The target is a bacterial protein containing a DUF4160 domain. The site on it runs from a short strand, through a glycine-rich loop, into a helix.

Target sequence: MPTVLRIRSFRFHFYSNEGIEPAHIHVDTPDGECKFWLNPVELARAGGLPPRVLREIQSLILENERFLLEKFHEYHGR

Starting binder, a 123-residue nanobody: QLQLQESGPGLVKPSETLSLTCTVSGGSINTRGYLWSWIRQPPGKGLEWIGHIYYRTTPSYNPSLENRVTISVDTSKNQFSLKLSSVTAADTAVYYCARFPLNGDQGDDMDYRGQGTLVTVSS

Backbone model:
Amino acid sequence: MPTVLRIRSFRFHFYSNEGIEPAHIHVDTPDGECKFWLNPVELARAGGLPPRVLREIQSLILENERFLLEKFHEYHGR
Amino acid sequence: QLQLQESGPGLVKPSETLSLTCTVSGGSINTRGYLWSWIRQPPGKGLEWIGHIYYRTTPSYNPSLENRVTISVDTSKNQFSLKLSSVTAADTAVYYCARFPLNGDQGDDMDYRGQGTLVTVSS
Repeated sequence: MPTVLRIRSFRFHFYSNEGIEPAHIHVDTPDGECKFWLNPVELARAGGLPPRVLREIQSLILENERFLLEKFHEYHGR
Repeated sequence: QLQLQESGPGLVKPSETLSLTCTVSGGSINTRGYLWSWIRQPPGKGLEWIGHIYYRTTPSYNPSLENRVTISVDTSKNQFSLKLSSVTAADTAVYYCARFPLNGDQGDDMDYRGQGTLVTVSS
């Protein structure tokens, strides 16, 4: 699983077998994994994470949205 | 004004299921941008997050409780509910339903919370 971005304890990555899905990003934390859609950014799966962590992750995704979108398309060939 | 109100039995026997309902008025639970949440506060302790649900997703639970907890939503009644199975004395707490905005500038916090209901687990 290639890491696209790492900020503090959060690891932003893709899975290789999700090429047909809308643009998205998975985020690993010590306490679980969540998934967000991109363009627009919206929570897809909360993964057992508390609200403050999800809010922080959403903010980081918004700050890096263009980069994450470019990497999604680059990784999945779209 | 948005208001949240907990309802359900205040006394539950050990090994049974705690069941609470949150009724939301003054706004709709079928709305993007919010985590509709259950939290609790055991006597003399801090707040513990139980679980929440986001618009049109499946519920998400605190891993320490996830095999005993179920959160459900009834959008037609504008309600969401908590069931916590196999309770013990350790589950005695004040239980709150709350709304957490996902689009906050910082840290905190639930913007609306119910008044809370004490649930005592006792034989």

All structures and outcomes here were computed, and none was confirmed by experiment. Residues are numbered sequentially along each chain, not by an antibody scheme.

At the start, the binder's CDR1 and CDR2 loops and framework residue W49 covered the target from E42 in the strand to P51 and L54 in the helix. CDR3 reached the helix's polar residues, R52, R55 and Q58. Each step edited the current lead, meaning the best design so far, and only edits that improved on it were carried forward.

## Step 1: Y54P

Y54P rendered the binder far less potent in the prediction. In CDR2, Y54 had hydrogen-bonded to target E42 and rested against E42 and L43. Proline lacks both hydroxyl and aromatic ring and restricts the backbone, which may be why the variant could not be placed reliably on the target.

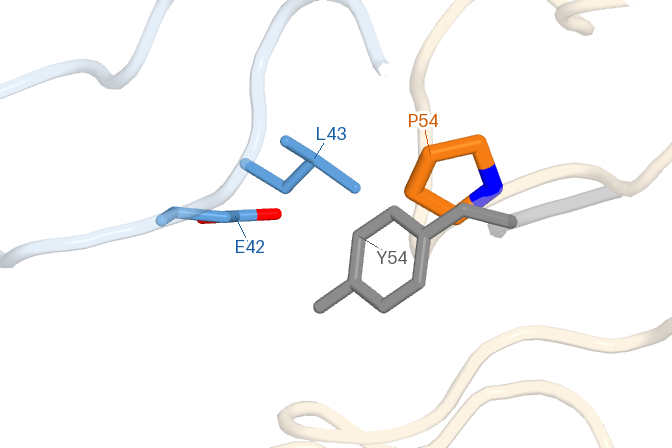
Y54P is shown beside target E42 and L43, with the old side chain gray, the new one orange and target residues blue. Each close-up shows one of several predicted models, with close polar atoms joined by dashes; a bond that most other predictions lack is treated as absent in the text.

## Step 2: S60D

With S60D engineered in, the binder was predicted to be a much looser partner. S60 in CDR2 had hydrogen-bonded to the backbone of target G48. The new binding mode was uncertain, but a charged aspartate probably sat poorly beside the loop's carbonyl oxygens.

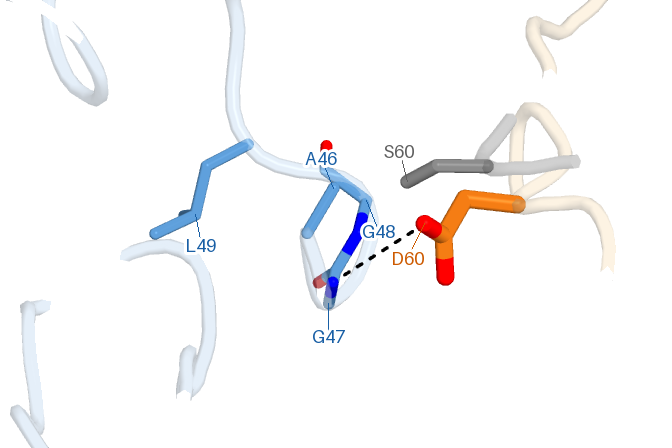
S60D is shown with target A46, G47, G48 and L49.

## Step 3: P101D

When P101D was introduced, predicted binding tightened, and the variant became the current lead. This CDR3 position kept its backbone hydrogen bond to target R55, and the backbone of binder D105 gained one to the same arginine. Aspartate may have let the loop settle around R55 while adding complementary charge.

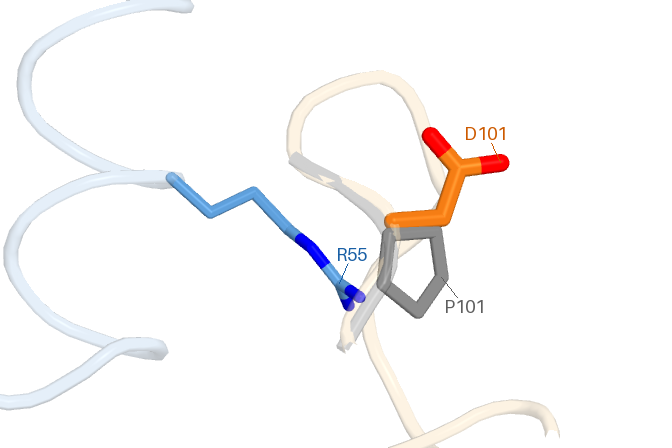
P101D is shown with target R55.

## Step 4: R32L

Swapping in R32L left a far weaker predicted binder, with no dependable docking. R32 in CDR1 had lain against target E42 and formed a salt bridge with it. Leucine cannot pair with that negative charge, a likely reason for the loss.

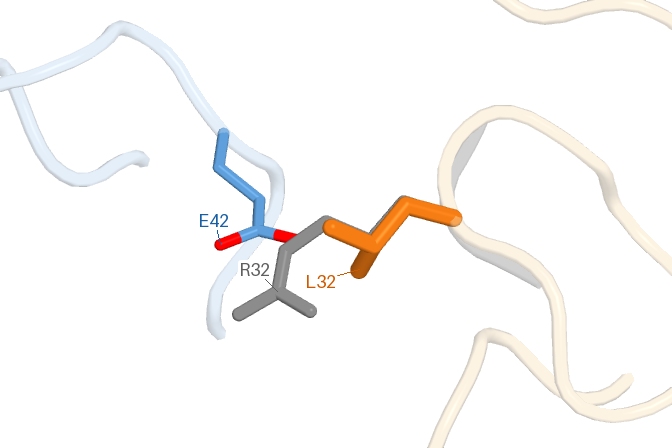
R32L is overlaid on the earlier design's pose beside target E42.

## Step 5: F100W

This step examined F100W, which greatly diminished predicted binding. In the current lead, F100 of CDR3 nestled against target P51, R52 and R55. The variant's placement was unreliable, but tryptophan's larger ring may have been too bulky for that space.

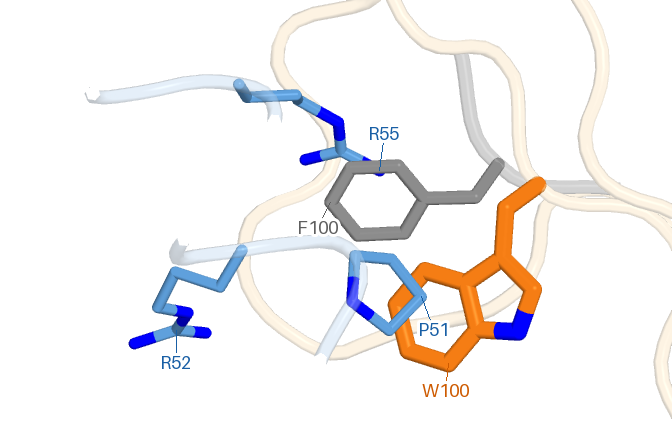
F100W is shown with target P51, R52 and R55.

## Step 6: D101Y

D101Y made the binder much less potent in the model and left its position unclear. Binder D101 had bonded to target R55 through its backbone, which tyrosine could also do in principle. The added bulk or lost charge may instead have disturbed CDR3.

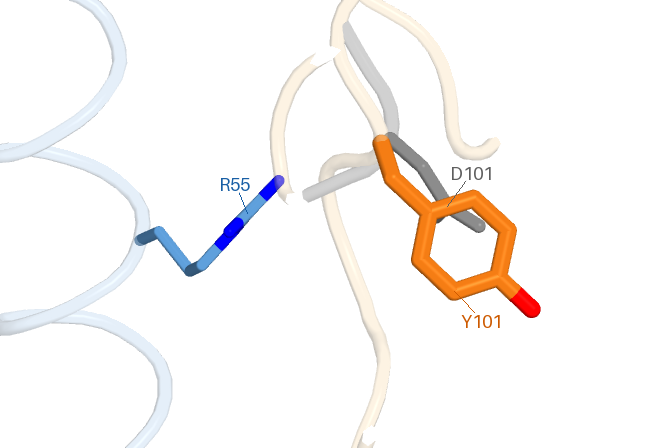
D101Y is overlaid on the earlier design's pose beside target R55.

## Step 7: D108W

Carrying D108W, the binder was modelled as a far looser partner, with no settled orientation. D108 in CDR3 had paired with target R52 at the start, and in the current lead its backbone bonded to R55. A large, neutral ring plausibly suited this positively charged patch less well.

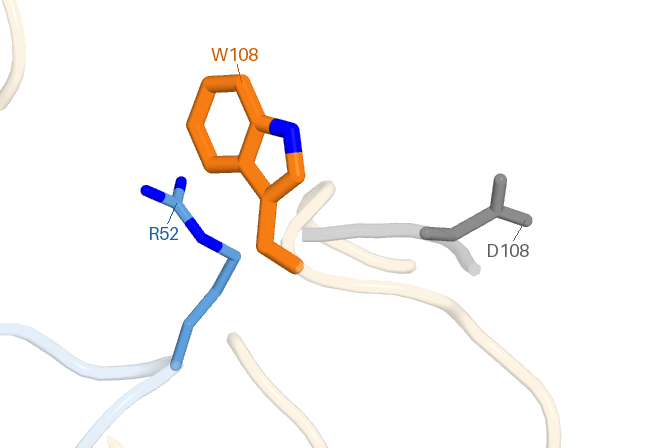
D108W is overlaid on the earlier design's pose beside target R52.

## Step 8: H52R

Introducing H52R sharply loosened computed binding. H52 in CDR2 had rested on target P50 and P51. No trustworthy complex emerged, perhaps because these nonpolar rings offered nothing to offset the burial of arginine's charge.

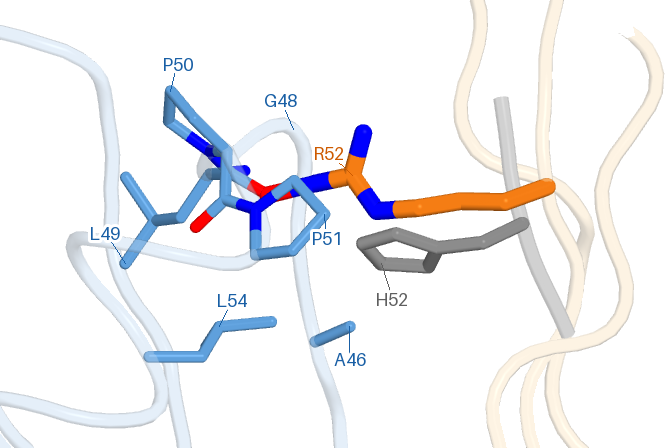
H52R is shown with target A46, G48, L49, P50, P51 and L54.

## Step 9: Y54W+Y61N

Swapping in Y54W+Y61N left a much weaker predicted binder that could not be placed with certainty. Tryptophan removed the hydroxyl with which binder Y54 could bond to target E42, while Y61, also in CDR2, had only grazed target G48. The old contacts suggest position 54 as the cause, but the edits were not tested separately.

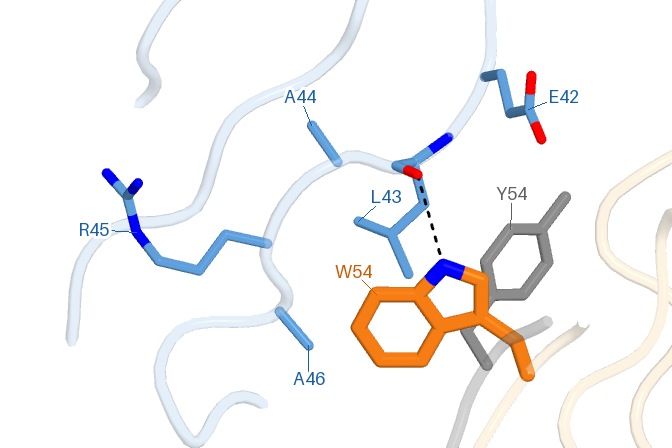
Y54W is shown with target residues E42 through A46.

## Step 10: L102N

L102N was examined next, and predicted binding fell steeply. L102 in CDR3 had tucked against target L43, L54 and R55, with its backbone bonded to Q58. Polar asparagine probably matched this largely hydrophobic patch poorly, though its own contacts were unresolved.

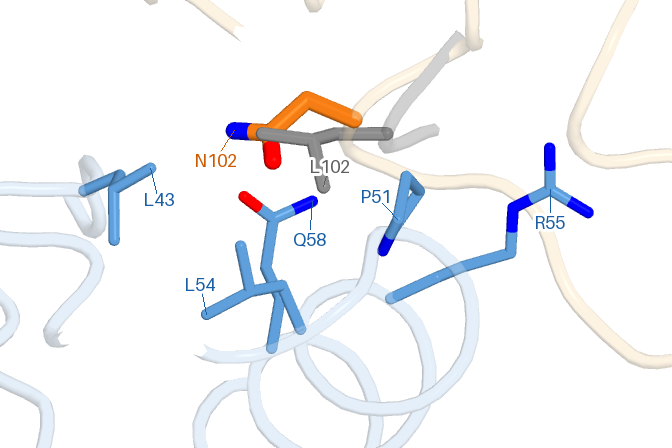
L102N is overlaid on the earlier design's pose among target L43, P51, L54, R55 and Q58.

## Step 11: D105L

D105L rendered the modelled binder far less potent, without a reliable fit. D105 in CDR3 had met target R55 only through a backbone hydrogen bond, so the contacts do not explain the drop. Altered loop shape or lost negative charge may have contributed.

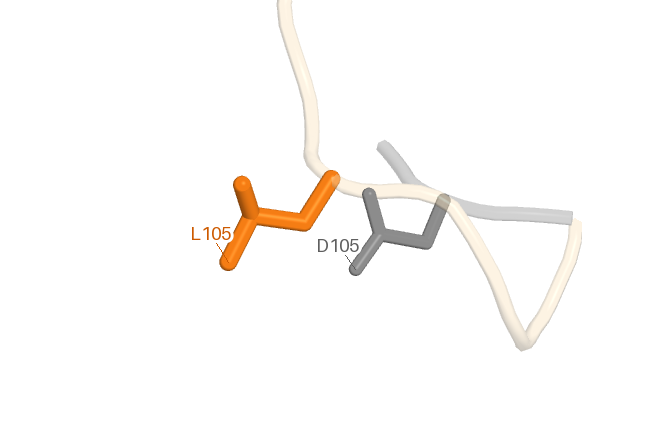
D105L is shown with no target residue near enough to draw.

## Step 12: S60I+F100N

With S60I+F100N built in, the binder was expected to be a much looser partner, and its docking became uncertain. Isoleucine lacked the hydroxyl that binder S60 had offered target G48, and asparagine lacked the ring that F100 had laid against P51, R52 and R55. Either loss could have been responsible.

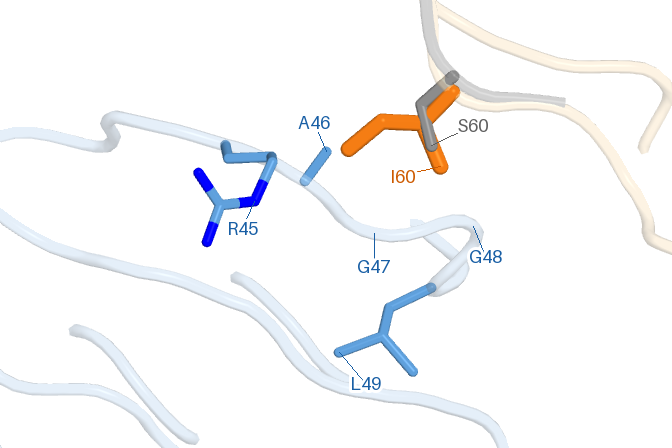
S60I is overlaid on the earlier design's pose beside target residues R45 through L49.

## Step 13: D101R+D109L

Once D101R+D109L was introduced, predicted binding was far looser, with no convincing complex. Binder D101 had bonded to target R55 through its backbone, and D109 had formed a salt bridge with R52. Removing two acids and adding a base probably made CDR3 a poor match for these arginines, though each edit's share is unknown.

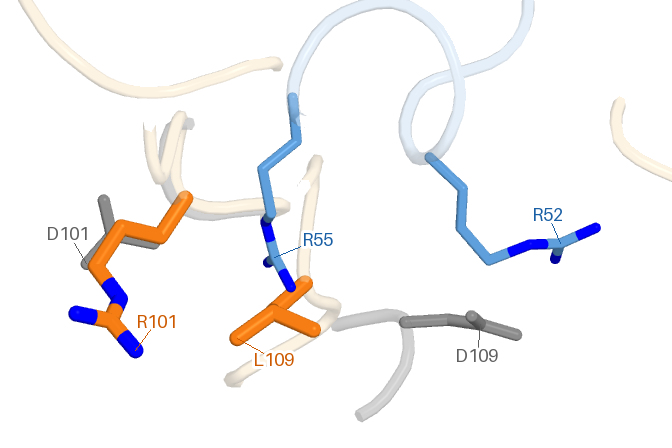
D101R+D109L is overlaid on the earlier design's pose beside target R52 and R55.

## Step 14: D101S

Swapping in D101S left the binder far weaker in the prediction, and its backbone bond to target R55 could no longer be established. Since small serine fared poorly, as tyrosine had, bulk alone was not the explanation. Aspartate's charge and the original proline's rigidity may each have supported the loop in different ways.

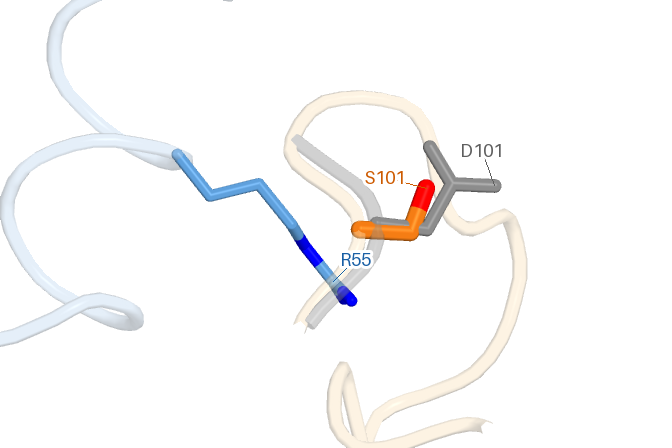
D101S is shown with target R55.

## Step 15: Y61A

This step examined Y61A, which greatly enhanced predicted binding and joined P101D in the current lead. Binder position 61 only brushed target G48 both before and after, so direct contacts do not explain the gain. Removing the large ring may have helped neighbouring binder residues settle against the target loop.

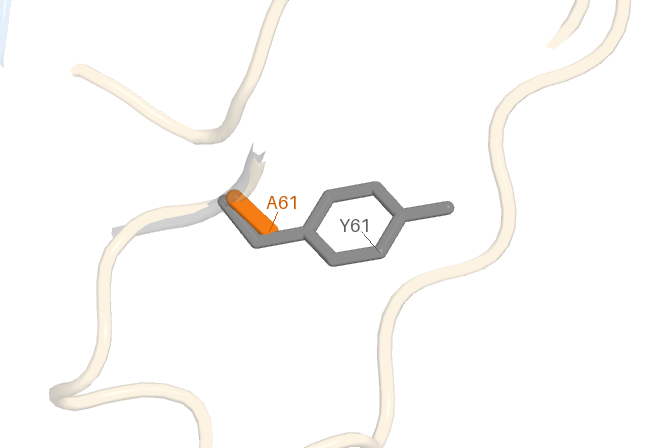
Y61A is shown with no target residue near enough to draw.

## Step 16: D109A

D109A made the binder much less potent in the model. The salt bridge to target R52 vanished, and A109 lay against R55 instead. Binder D101 and D108 also lost their backbone bonds to R55, and Q106 lost its contact there. The salt bridge thus appeared to hold much of CDR3 in place.

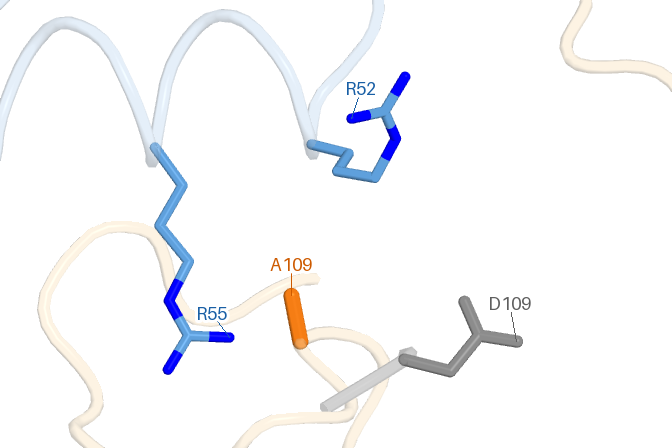
D109A is shown with target R52 and R55.

## Step 17: L35V+A61V

With L35V+A61V, the binder was computed to be a far looser partner. L35 in CDR1 had pressed against target P51, which the shorter valine scarcely reached. V61 still only skimmed target G48, and binder Q106 lost contact with R55. Poorer cover of P51 is a plausible cause, but extra bulk at position 61 could also have mattered.

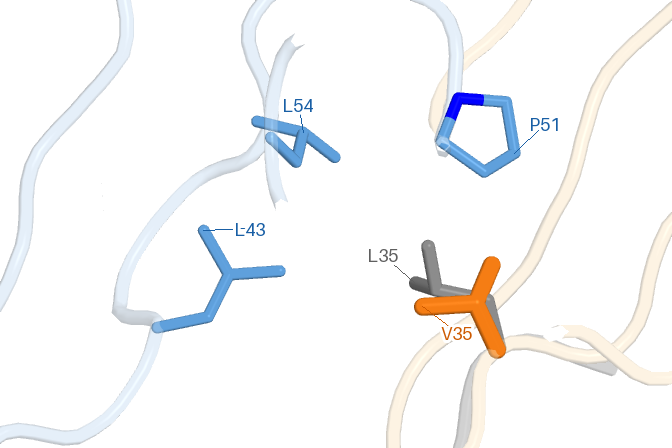
L35V is shown with target L43, P51 and L54.

## Step 18: H52Y+D105Y

Introducing H52Y+D105Y tightened predicted binding, and both edits entered the current lead. Binder H52 had by then contacted only target P51, whereas Y52 lay against A46, P51 and L54 and hydrogen-bonded to the backbone of L49. Binder Y105 kept the backbone bond to R55, and R32 regained close contact with target E42. The new contacts pointed to Y52, although this step alone could not assign credit.

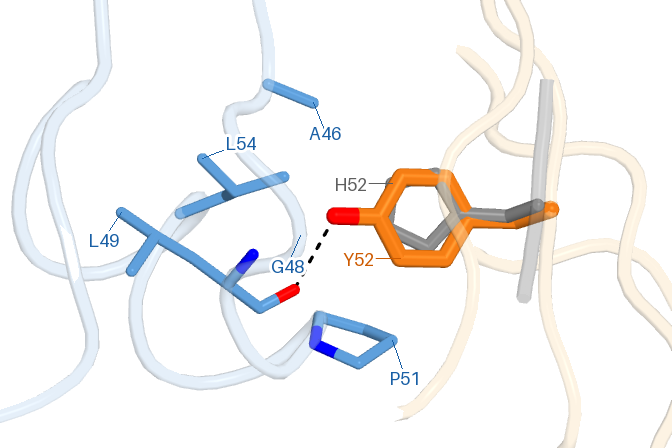
H52Y is shown with target A46, G48, L49, P51 and L54.

## Step 19: Y52H

Swapping in Y52H left a far weaker predicted binder. The restored histidine touched target P50 and P51 but lost A46, L54 and the bond to L49. Because binder Y105 stayed in place, this isolated the value of Y52, probably its longer reach and hydroxyl. It gave no evidence that D105Y helped by itself.

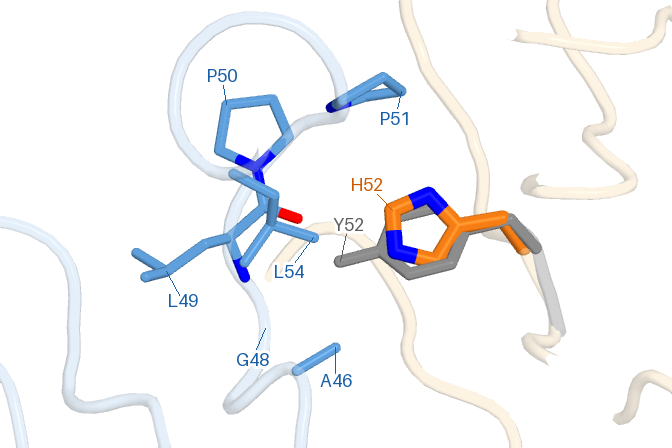
Y52H is shown with target A46, G48, L49, P50, P51 and L54.

## What this target wants

The best design came from step 18. It carried H52Y+Y61A+P101D+D105Y and was predicted to bind far better than the start, with a confidently modelled interface.

Final sequence: QLQLQESGPGLVKPSETLSLTCTVSGGSINTRGYLWSWIRQPPGKGLEWIGYIYYRTTPSANPSLENRVTISVDTSKNQFSLKLSSVTAADTAVYYCARFDLNGYQGDDMDYRGQGTLVTVSS

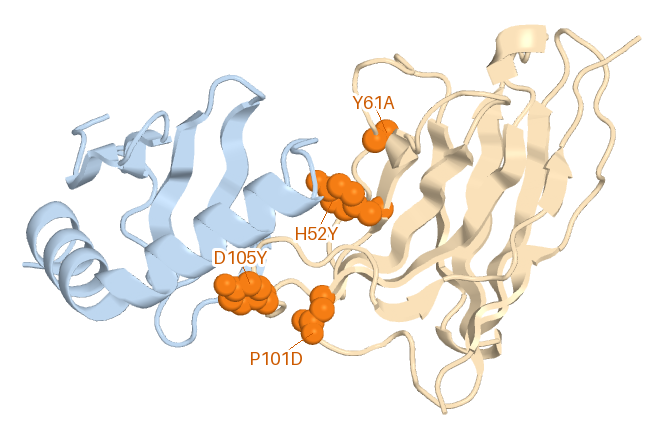
The final complex is shown with the target pale blue, the binder pale orange and side chains that differ from the start as orange spheres.

The predictions favored a nonpolar centre flanked by complementary charges. In the centre, binder L35, W49, Y52, F100 and L102 covered the target's prolines and leucines, with tyrosine at 52 also bonding to the loop backbone. A small hydroxyl-bearing serine at 60 suited target G48, and alanine was preferred to tyrosine at 61.

On one flank, target E42 was served by a positive R32 and a hydrogen-bonding Y54. On the other, target R52 and R55 favored aspartates at binder positions 101 and 109, within a CDR3 that offered backbone hydrogen bonds to R55.

The predictions argued against arginine at 52, proline at 54, aspartate at 60, a larger ring at 100 and polar asparagine at 102. They also disfavored trading the charges at 32, 108 or 109 for nonpolar side chains. At 105, leucine fared poorly, and tyrosine was favored only alongside Y52.